Biochemist: The target is YbhB and YbcL, from Gammaproteobacteria: MAKIQIIVGTVEGTAWKAAQSAAVIMEKLGHQAEVNEETTPQDLLRDSNEILLVCCSTTGNGEIPRNIYPVYSALDNEVLDLSGRRYGVIALGDRGYPRFAHAGLLLEDAFYRSGARRIGDILTIDAQVEDRPHFAAAIWAKDWVNDIGHELH

The starting nanobody, numbered sequentially along its chain, is: QVQLVETGGGLVQAGGSLRLSCVASGGFSSLKSMGWFRQAPGKERDFVAGINLEKGAAYYQDSVKGRFTISRDNAKNTVYLQMNSLKPEDTAVYYCKARPKRPPGSRDPDDVWGRGTLVTVSS

In silico complex, binder last:
């Protein structure tokens, strides 16, 4: 049984809905999953046993949503030390805009540079071809939580 | 290059205080941040506190927030961990860690660890 904190960056709620759908499937599979909509940098450190899952949309300018920017800033400046921590990434974007899914990719790099190690591949979700991003996130989360099981044993 | 030497560990009663020191040989100029990790018997090494050496921003694991304070003395190239209201569950080997500044574009951490100092909190 894994304990997961899902860190959400969103402007219009799409990443939140994707995060909730991922949480539901992971809980059905016997894991603890909490969606944190107002994540502070300190929240990443609240419990060292948590595995971190970033679920982040990208603004029209390719930037990180305002609500998760303090977390990105702390990681990008390497103030937080996440050595020994594990994470996953769901990066939402729209290929009709420049810098597809860029916010999620920036967060992924910041987590890695802060000492954390990713489990599994980055999921990118393209609003141009995926009209139900929350279903895509849930399907991916089912597979991703299996990767957690292999990595942790 | 940079070497880290921890001091200040020891035996203390619950409710007591200790101050750990970590001296960074070669100084802070090549370092981005420093911090403390601890390892209790039979457990993995856990983050305790960290400080950005340029900006002074500090972060803490929730279990120690409000009881522990990380600080720095740039003139002595030393980072401190003031530990107050100590509990038996704080018993661990405490390791100092430094994160060097990285070349642009580098992803791989090049972290440096101290040898550790034992803190024992008796009931």
């Amino acid at each position: 049984m894994a304990k997961i904190q899902i860190i959400v960056g969103t402007v219009e709620g799409t990443a939140w809905k994707a995060a909730q759908s991922a949480a539901v499937i992971m809980e059905k599979l016997g894991h603890q999953a909490e969606v944190n909509e107002e994540t502070t940098p300190q929240d990443l450190l609240r419990d060292s046993n948590e595995i971190l899952l970033v679920c982040c949309s990208t603004t029209g300018n390719g930037e990180i949503p305002r609500n998760i920017y303090p977390v990105y800033s702390a990681l990008d400046n390497e103030v937080l030390d996440l050595s020994g921590r594990r994470y996953g990434v769901i990066a939402l974007g729209d290929r009709g805009y420049p810098r597809f899914a860029h916010a999620g990719l920036l967060l992924e790099d910041a987590f890695y540079r802060s000492g954390a190690r990713r489990i599994g591949d980055i999921l990118t979700i393209d609003a141009q071809v995926e009209d139900r991003p929350h279903f895509a996130a849930a399907i991916w989360a089912k597979d991703w939580v299996n990767d957690i099981g292999h990595e942790l044993h | 290059q940079v070497q880290l030497v921890e001091t200040g560990g020891g035996l203390v009663q619950a409710g007591g205080s200790l101050r750990l020191s970590c001296v960074a040989s070669g100084g802070f100029s090549s370092l981005k941040s420093m911090g403390w990790f601890r390892q209790a018997p039979g457990k993995e090494r856990d983050f305790v506190a960290g400080i950005n050496l340029e900006k002074g921003a500090a972060y803490y694991q929730d279990s120690v927030k409000g009881r522990f304070t990380i600080s720095r003395d740039n003139a002595k190239n030393t980072v401190y961990l003031q530990m107050n209201s100590l509990k038996p569950e704080d018993t661990a080997v405490y390791y100092c860690k430094a994160r060097p500044k990285r070349p642009p574009g580098s992803r791989d951490p090049d972290d440096v660890w101290g040898r550790g100092t034992l803190v024992t909190v008796s009931s």

How does it sit?

Structural biologist: Its framework and CDR2 lie against the target's Q42, L45, R46 and the loop from E78 to D81. CDR3 meets that loop too, and reaches the helix bearing E108, D109, Y112 and R113. Every structure and binding effect here is computed rather than measured.

Biochemist: The first step is K55E with A58T, in CDR2. K55 grazes the target's N77, and A58 has no lasting contact.

Structural biologist: Predicted binding is improved, so both carry forward. Neither new residue steadily touches the target, though the binder's K32 and D62 gain hydrogen bonds to the backbone of target N77 and R46. The benefit may be indirect.

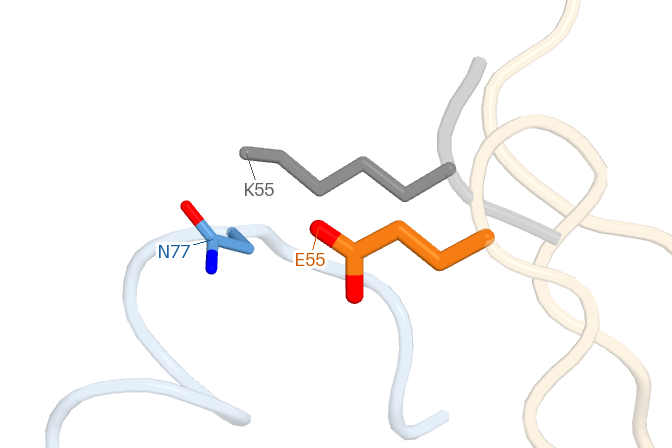
K55E near target N77, with the old side chain gray, the new one orange and the target's residues blue. Each close-up shows one of several predicted models, with close polar atoms joined by dashes; only those that persist from model to model count as bonds in the text.

Biochemist: What about P109E in CDR3, where the proline brushes the target's R117?

Structural biologist: Predicted affinity falls against the best design so far. The glutamate gains a salt bridge to R117 and a hydrogen bond to target Y112, but the binder's D108 loses its own bond to Y112, and R102 stops packing on target E78. The new contacts may not repay the disturbance.

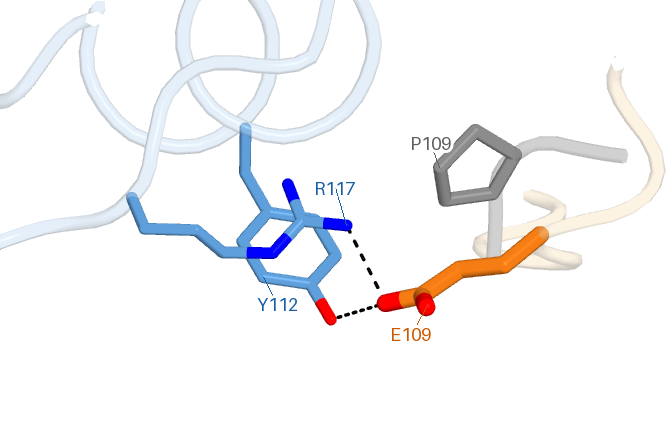
P109E with target Y112 and R117.

Biochemist: Next are R107A and D111P in CDR3. R107 forms salt bridges with target E108 and D109 and packs on Y112, while D111 sits near the like-charged target D81.

Structural biologist: The pair is predicted to weaken binding greatly, leaving no reliable pose. Losing the salt bridges probably outweighs any relief from repulsion, though proline could also distort the loop.

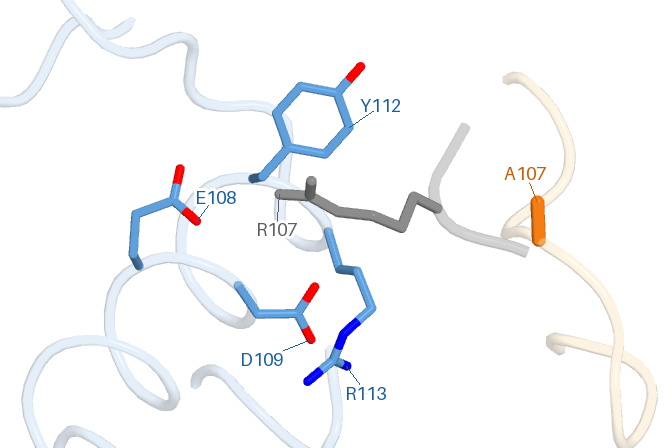
R107A, overlaid on the earlier pose, with target E108, D109, Y112 and R113.

Biochemist: And P109D, replacing the proline that skims target R117?

Structural biologist: Predicted binding is essentially unchanged, and proline stays. Aspartate also only skims R117. The binder's D108 bond and R102 packing disappear as they do with glutamate, so those losses alone don't explain glutamate's penalty.

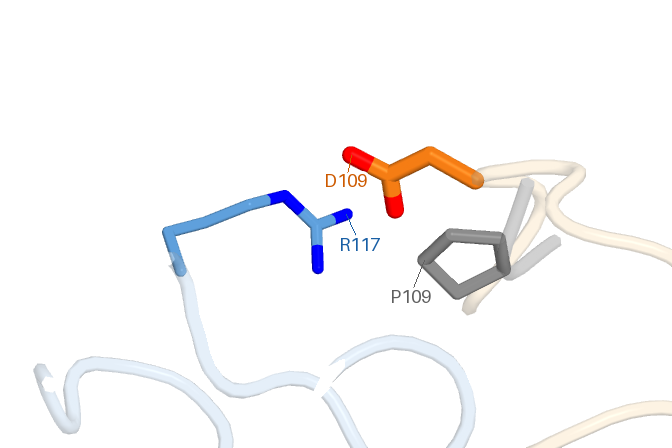
P109D beside target R117.

Biochemist: Now K97Y with R99M, in CDR3. K97 pairs with target D81 and hydrogen-bonds to S83. R99 bonds to the backbone of target L80, R113 and S114.

Structural biologist: This variant is predicted to bind far more weakly, with no dependable placement. Removing both positive charges beside an acidic loop may be responsible, but the mutations can't be separated.

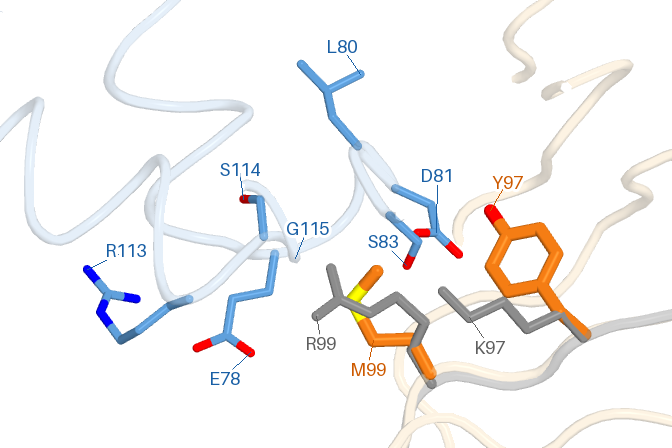
K97Y and R99M, overlaid on the earlier pose, with target residues including L80, D81, S83 and S114.

Biochemist: Take R99Y with R102Q. R99 holds that target backbone, while CDR3's R102 makes a salt bridge with target E78 and bonds to the backbone of R113.

Structural biologist: Predicted affinity falls sharply, and the pose becomes uncertain. Glutamine can't make a salt bridge, and tyrosine may fit poorly.

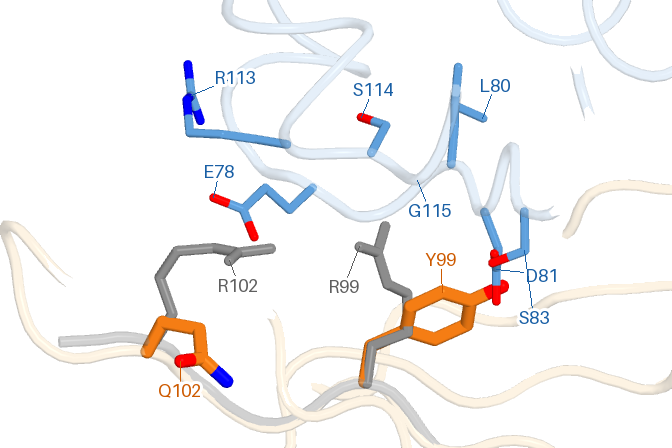
R99Y and R102Q, overlaid on the earlier pose, with target residues including E78, L80 and R113.

Biochemist: How about R107Q with D108E? R107 pairs with the target's acidic helix, and the binder's D108 hydrogen-bonds to target Y112.

Structural biologist: Together they are predicted to be very harmful, with no convincing complex. Glutamine is polar but neutral, which likely suits E108 and D109 poorly. The longer acid may contribute too.

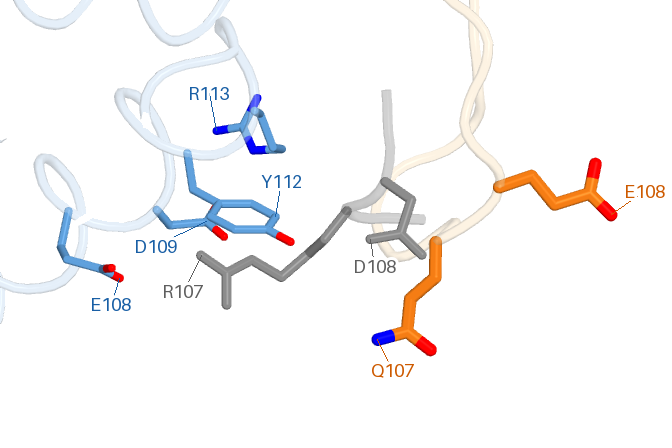
R107Q and D108E, overlaid on the earlier pose, with target E108, D109, Y112 and R113.

Biochemist: Then R102E with P109T, changing the residues that meet target E78 and R117, respectively?

Structural biologist: Predicted binding is greatly reduced, and no trustworthy pose emerges. An acid facing E78 would turn attraction into repulsion, although threonine's share is unknown.

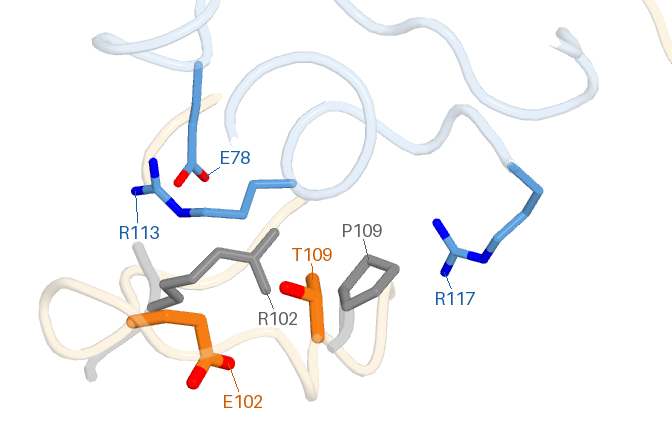
R102E and P109T with target E78, R113 and R117.

Biochemist: Suppose those same positions, facing target E78 and R117, take R102K and P109V.

Structural biologist: Predicted affinity again falls steeply, without a settled pose. Lysine keeps the charge, so arginine's reach and forked hydrogen-bonding head may matter. Alternatively, valine may upset the loop.

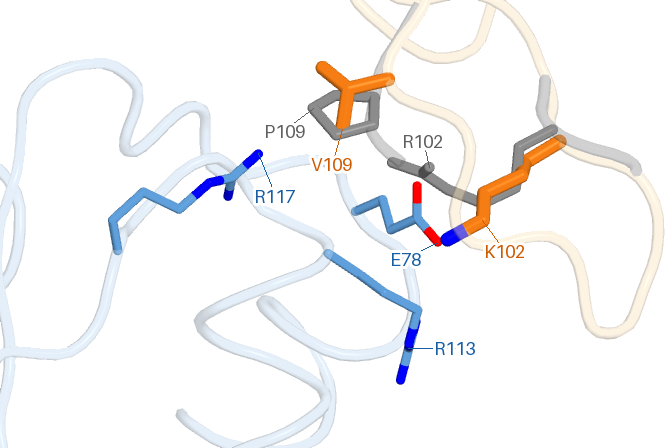
R102K and P109V, overlaid on the earlier pose, with target E78, R113 and R117.

Biochemist: What does D108G do alone, replacing the aspartate bonded to target Y112?

Structural biologist: It is predicted to weaken binding severely, and the placement is unreliable. That bond also vanishes with P109D at no evident cost, so I suspect aspartate helps shape CDR3, which flexible glycine would loosen.

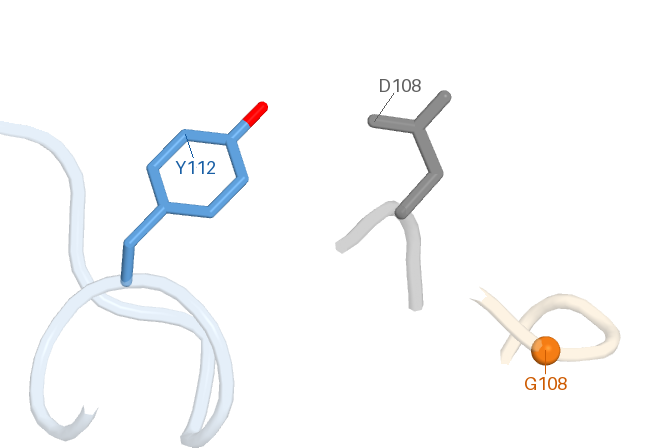
D108G, overlaid on the earlier pose, with target Y112.

Biochemist: Next, S33H with R102G. S33, in CDR1, lightly touches target E78 and V79, and R102 pairs with E78.

Structural biologist: The design is predicted to bind much more weakly, with no clear docking. Glycine removes the salt bridge, and histidine may crowd the target's loop.

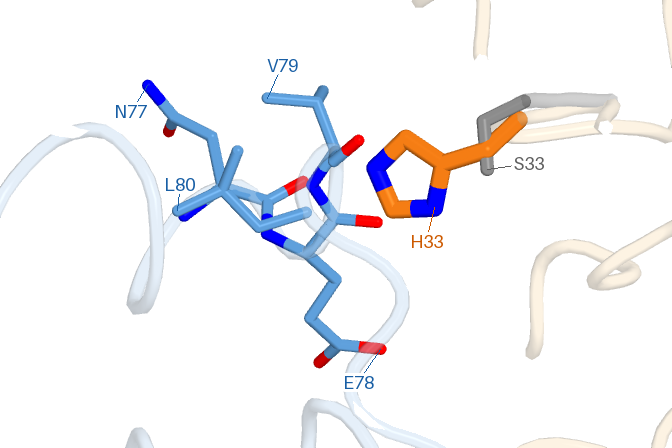
S33H, overlaid on the earlier pose, with target N77, E78, V79 and L80.

Biochemist: And R99L with R102N, replacing the arginines that hold the target's backbone and E78?

Structural biologist: Predicted binding is heavily reduced, and the pose is doubtful. Leucine's side chain can't hydrogen-bond, and asparagine lacks arginine's charge and length. Either could matter.

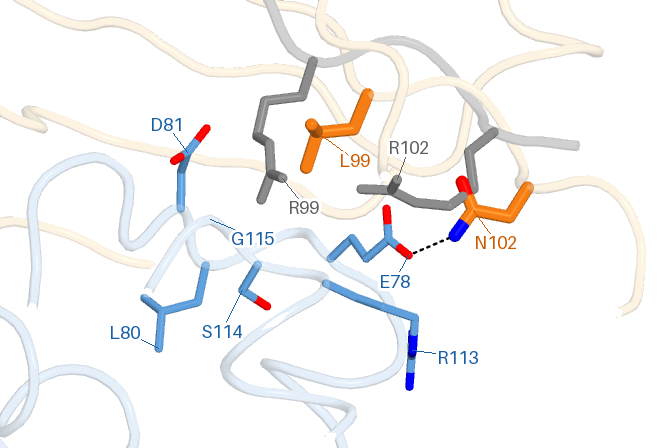
R99L and R102N with target residues including E78, L80, D81 and R113.

Biochemist: Now A57D with R99N. A57, in CDR2, has no steady contact, and R99 bonds to the backbone of target L80, R113 and S114.

Structural biologist: Predicted affinity rises, making this the best design so far. D57 just grazes target V79. N99 packs on target E78 and bonds to its backbone, while the binder's K32 gains a salt bridge to E78. So position 99 doesn't require arginine. A compact polar residue may suit this loop, though D57 could share the credit.

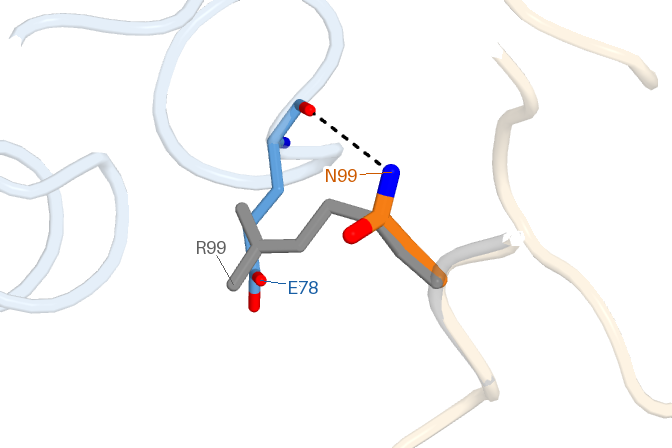
R99N with target E78, the old binder overlaid on the new pose.

Biochemist: What about P100R in CDR3, where proline makes no lasting target contact?

Structural biologist: It is predicted to be helpful, and is kept. Arginine makes no steady contact either, so contacts don't explain it. Extra positive charge near an acidic surface, or altered loop shape, might.

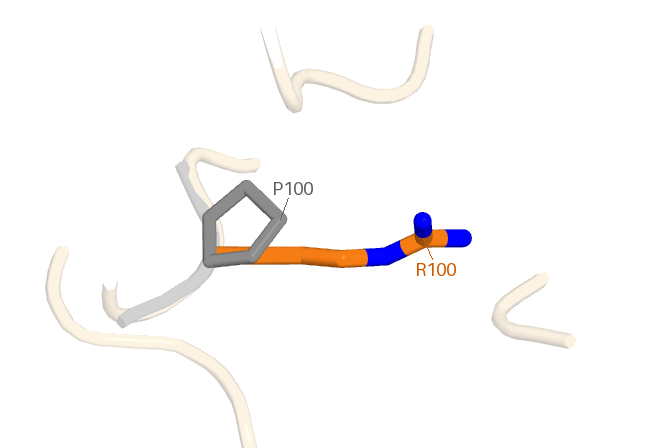
P100R, with no target residue close enough to draw.

Biochemist: Then D57L with R107V? D57 brushes target V79, and R107 engages E108, D109 and Y112.

Structural biologist: Predicted binding is drastically reduced, with no credible pose. Valine can't pair with those acids, the likely problem shared by alanine and glutamine here, though each comes with a second mutation.

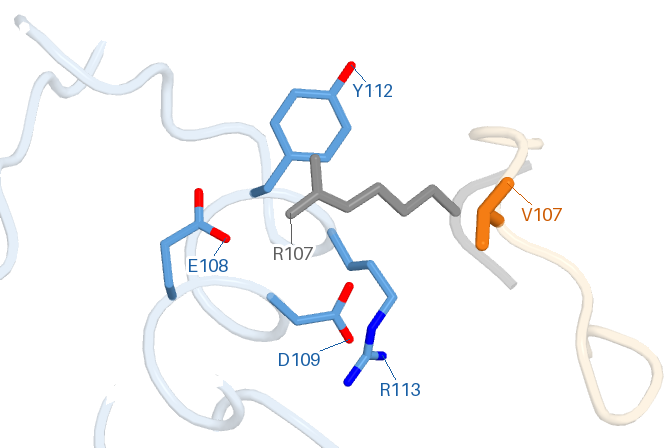
R107V with target E108, D109, Y112 and R113.

Biochemist: How does S106T fare, at a CDR3 serine just touching target R113?

Structural biologist: It is predicted to be harmless but no help, so serine remains. Threonine makes the same glancing contact, suggesting room for its methyl group.

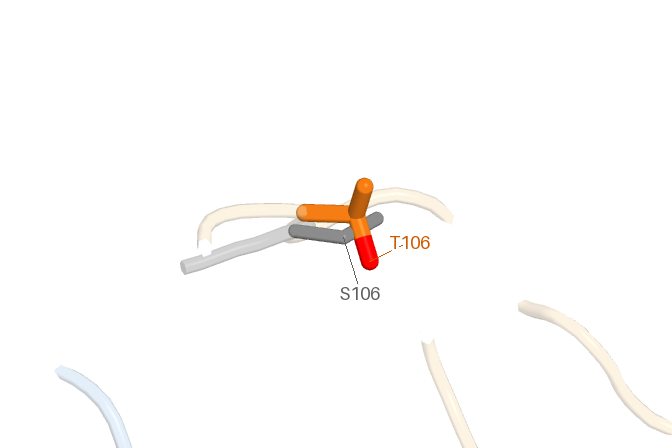
S106T, with no target residue close enough to draw.

Biochemist: And S33A with D57P? S33 now bonds to the backbone of target N77 and E78 and packs on V79, which D57 grazes.

Structural biologist: The pair is predicted to weaken binding greatly, leaving the placement unresolved. Alanine lacks serine's hydroxyl, and proline may strain CDR2.

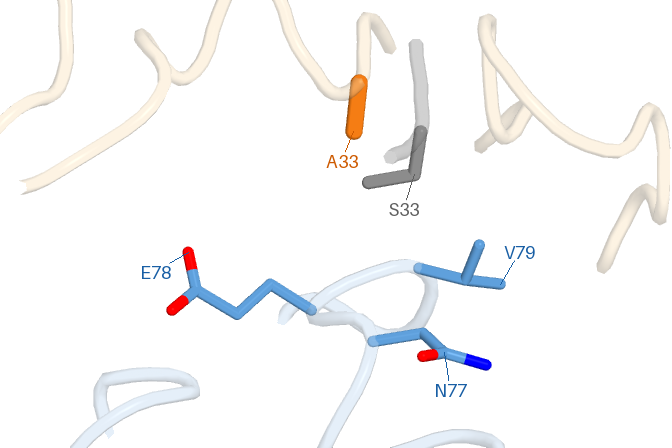
S33A with target N77, E78 and V79.

Biochemist: Which design comes out best overall?

Structural biologist: The one carrying K55E, A57D, A58T, R99N and P100R: QVQLVETGGGLVQAGGSLRLSCVASGGFSSLKSMGWFRQAPGKERDFVAGINLEEGDTYYQDSVKGRFTISRDNAKNTVYLQMNSLKPEDTAVYYCKANRKRPPGSRDPDDVWGRGTLVTVSS

It is predicted to bind far more tightly than the start, with a confidently modelled interface.

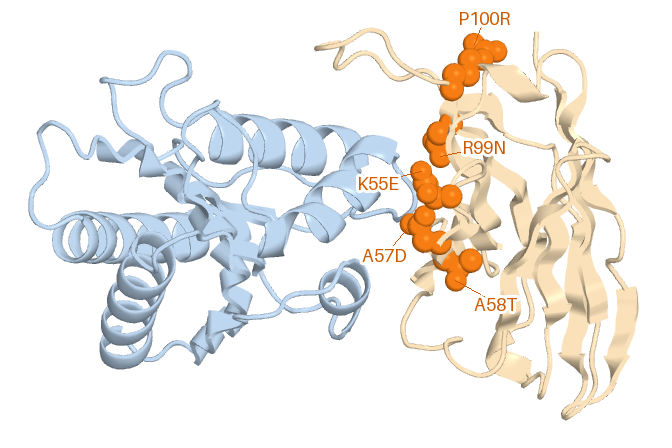
The final complex, target pale blue and binder pale orange, with side chains that differ from the start as orange spheres.

Biochemist: So what does this target want from a binder?

Structural biologist: The predictions favor positive side chains against its acids: the binder's K32 and R102 at target E78, and R107 at E108 and D109, packing on Y112. They favor compact hydrogen-bonding residues, S33 and N99, against the backbone around target E78. The binder's aromatic F37, F47 and Y59 cover the patch including L45, V79, L80 and D81, though no step tests them.

Keep aspartate at binder position 108, where glycine alone is predicted to be very costly. Avoid replacing R102, R107 or S33, or putting large hydrophobic residues at 99, bearing in mind that this evidence comes from paired mutations. And don't assume an added salt bridge helps: glutamate at binder position 109 makes one, yet predicted affinity falls.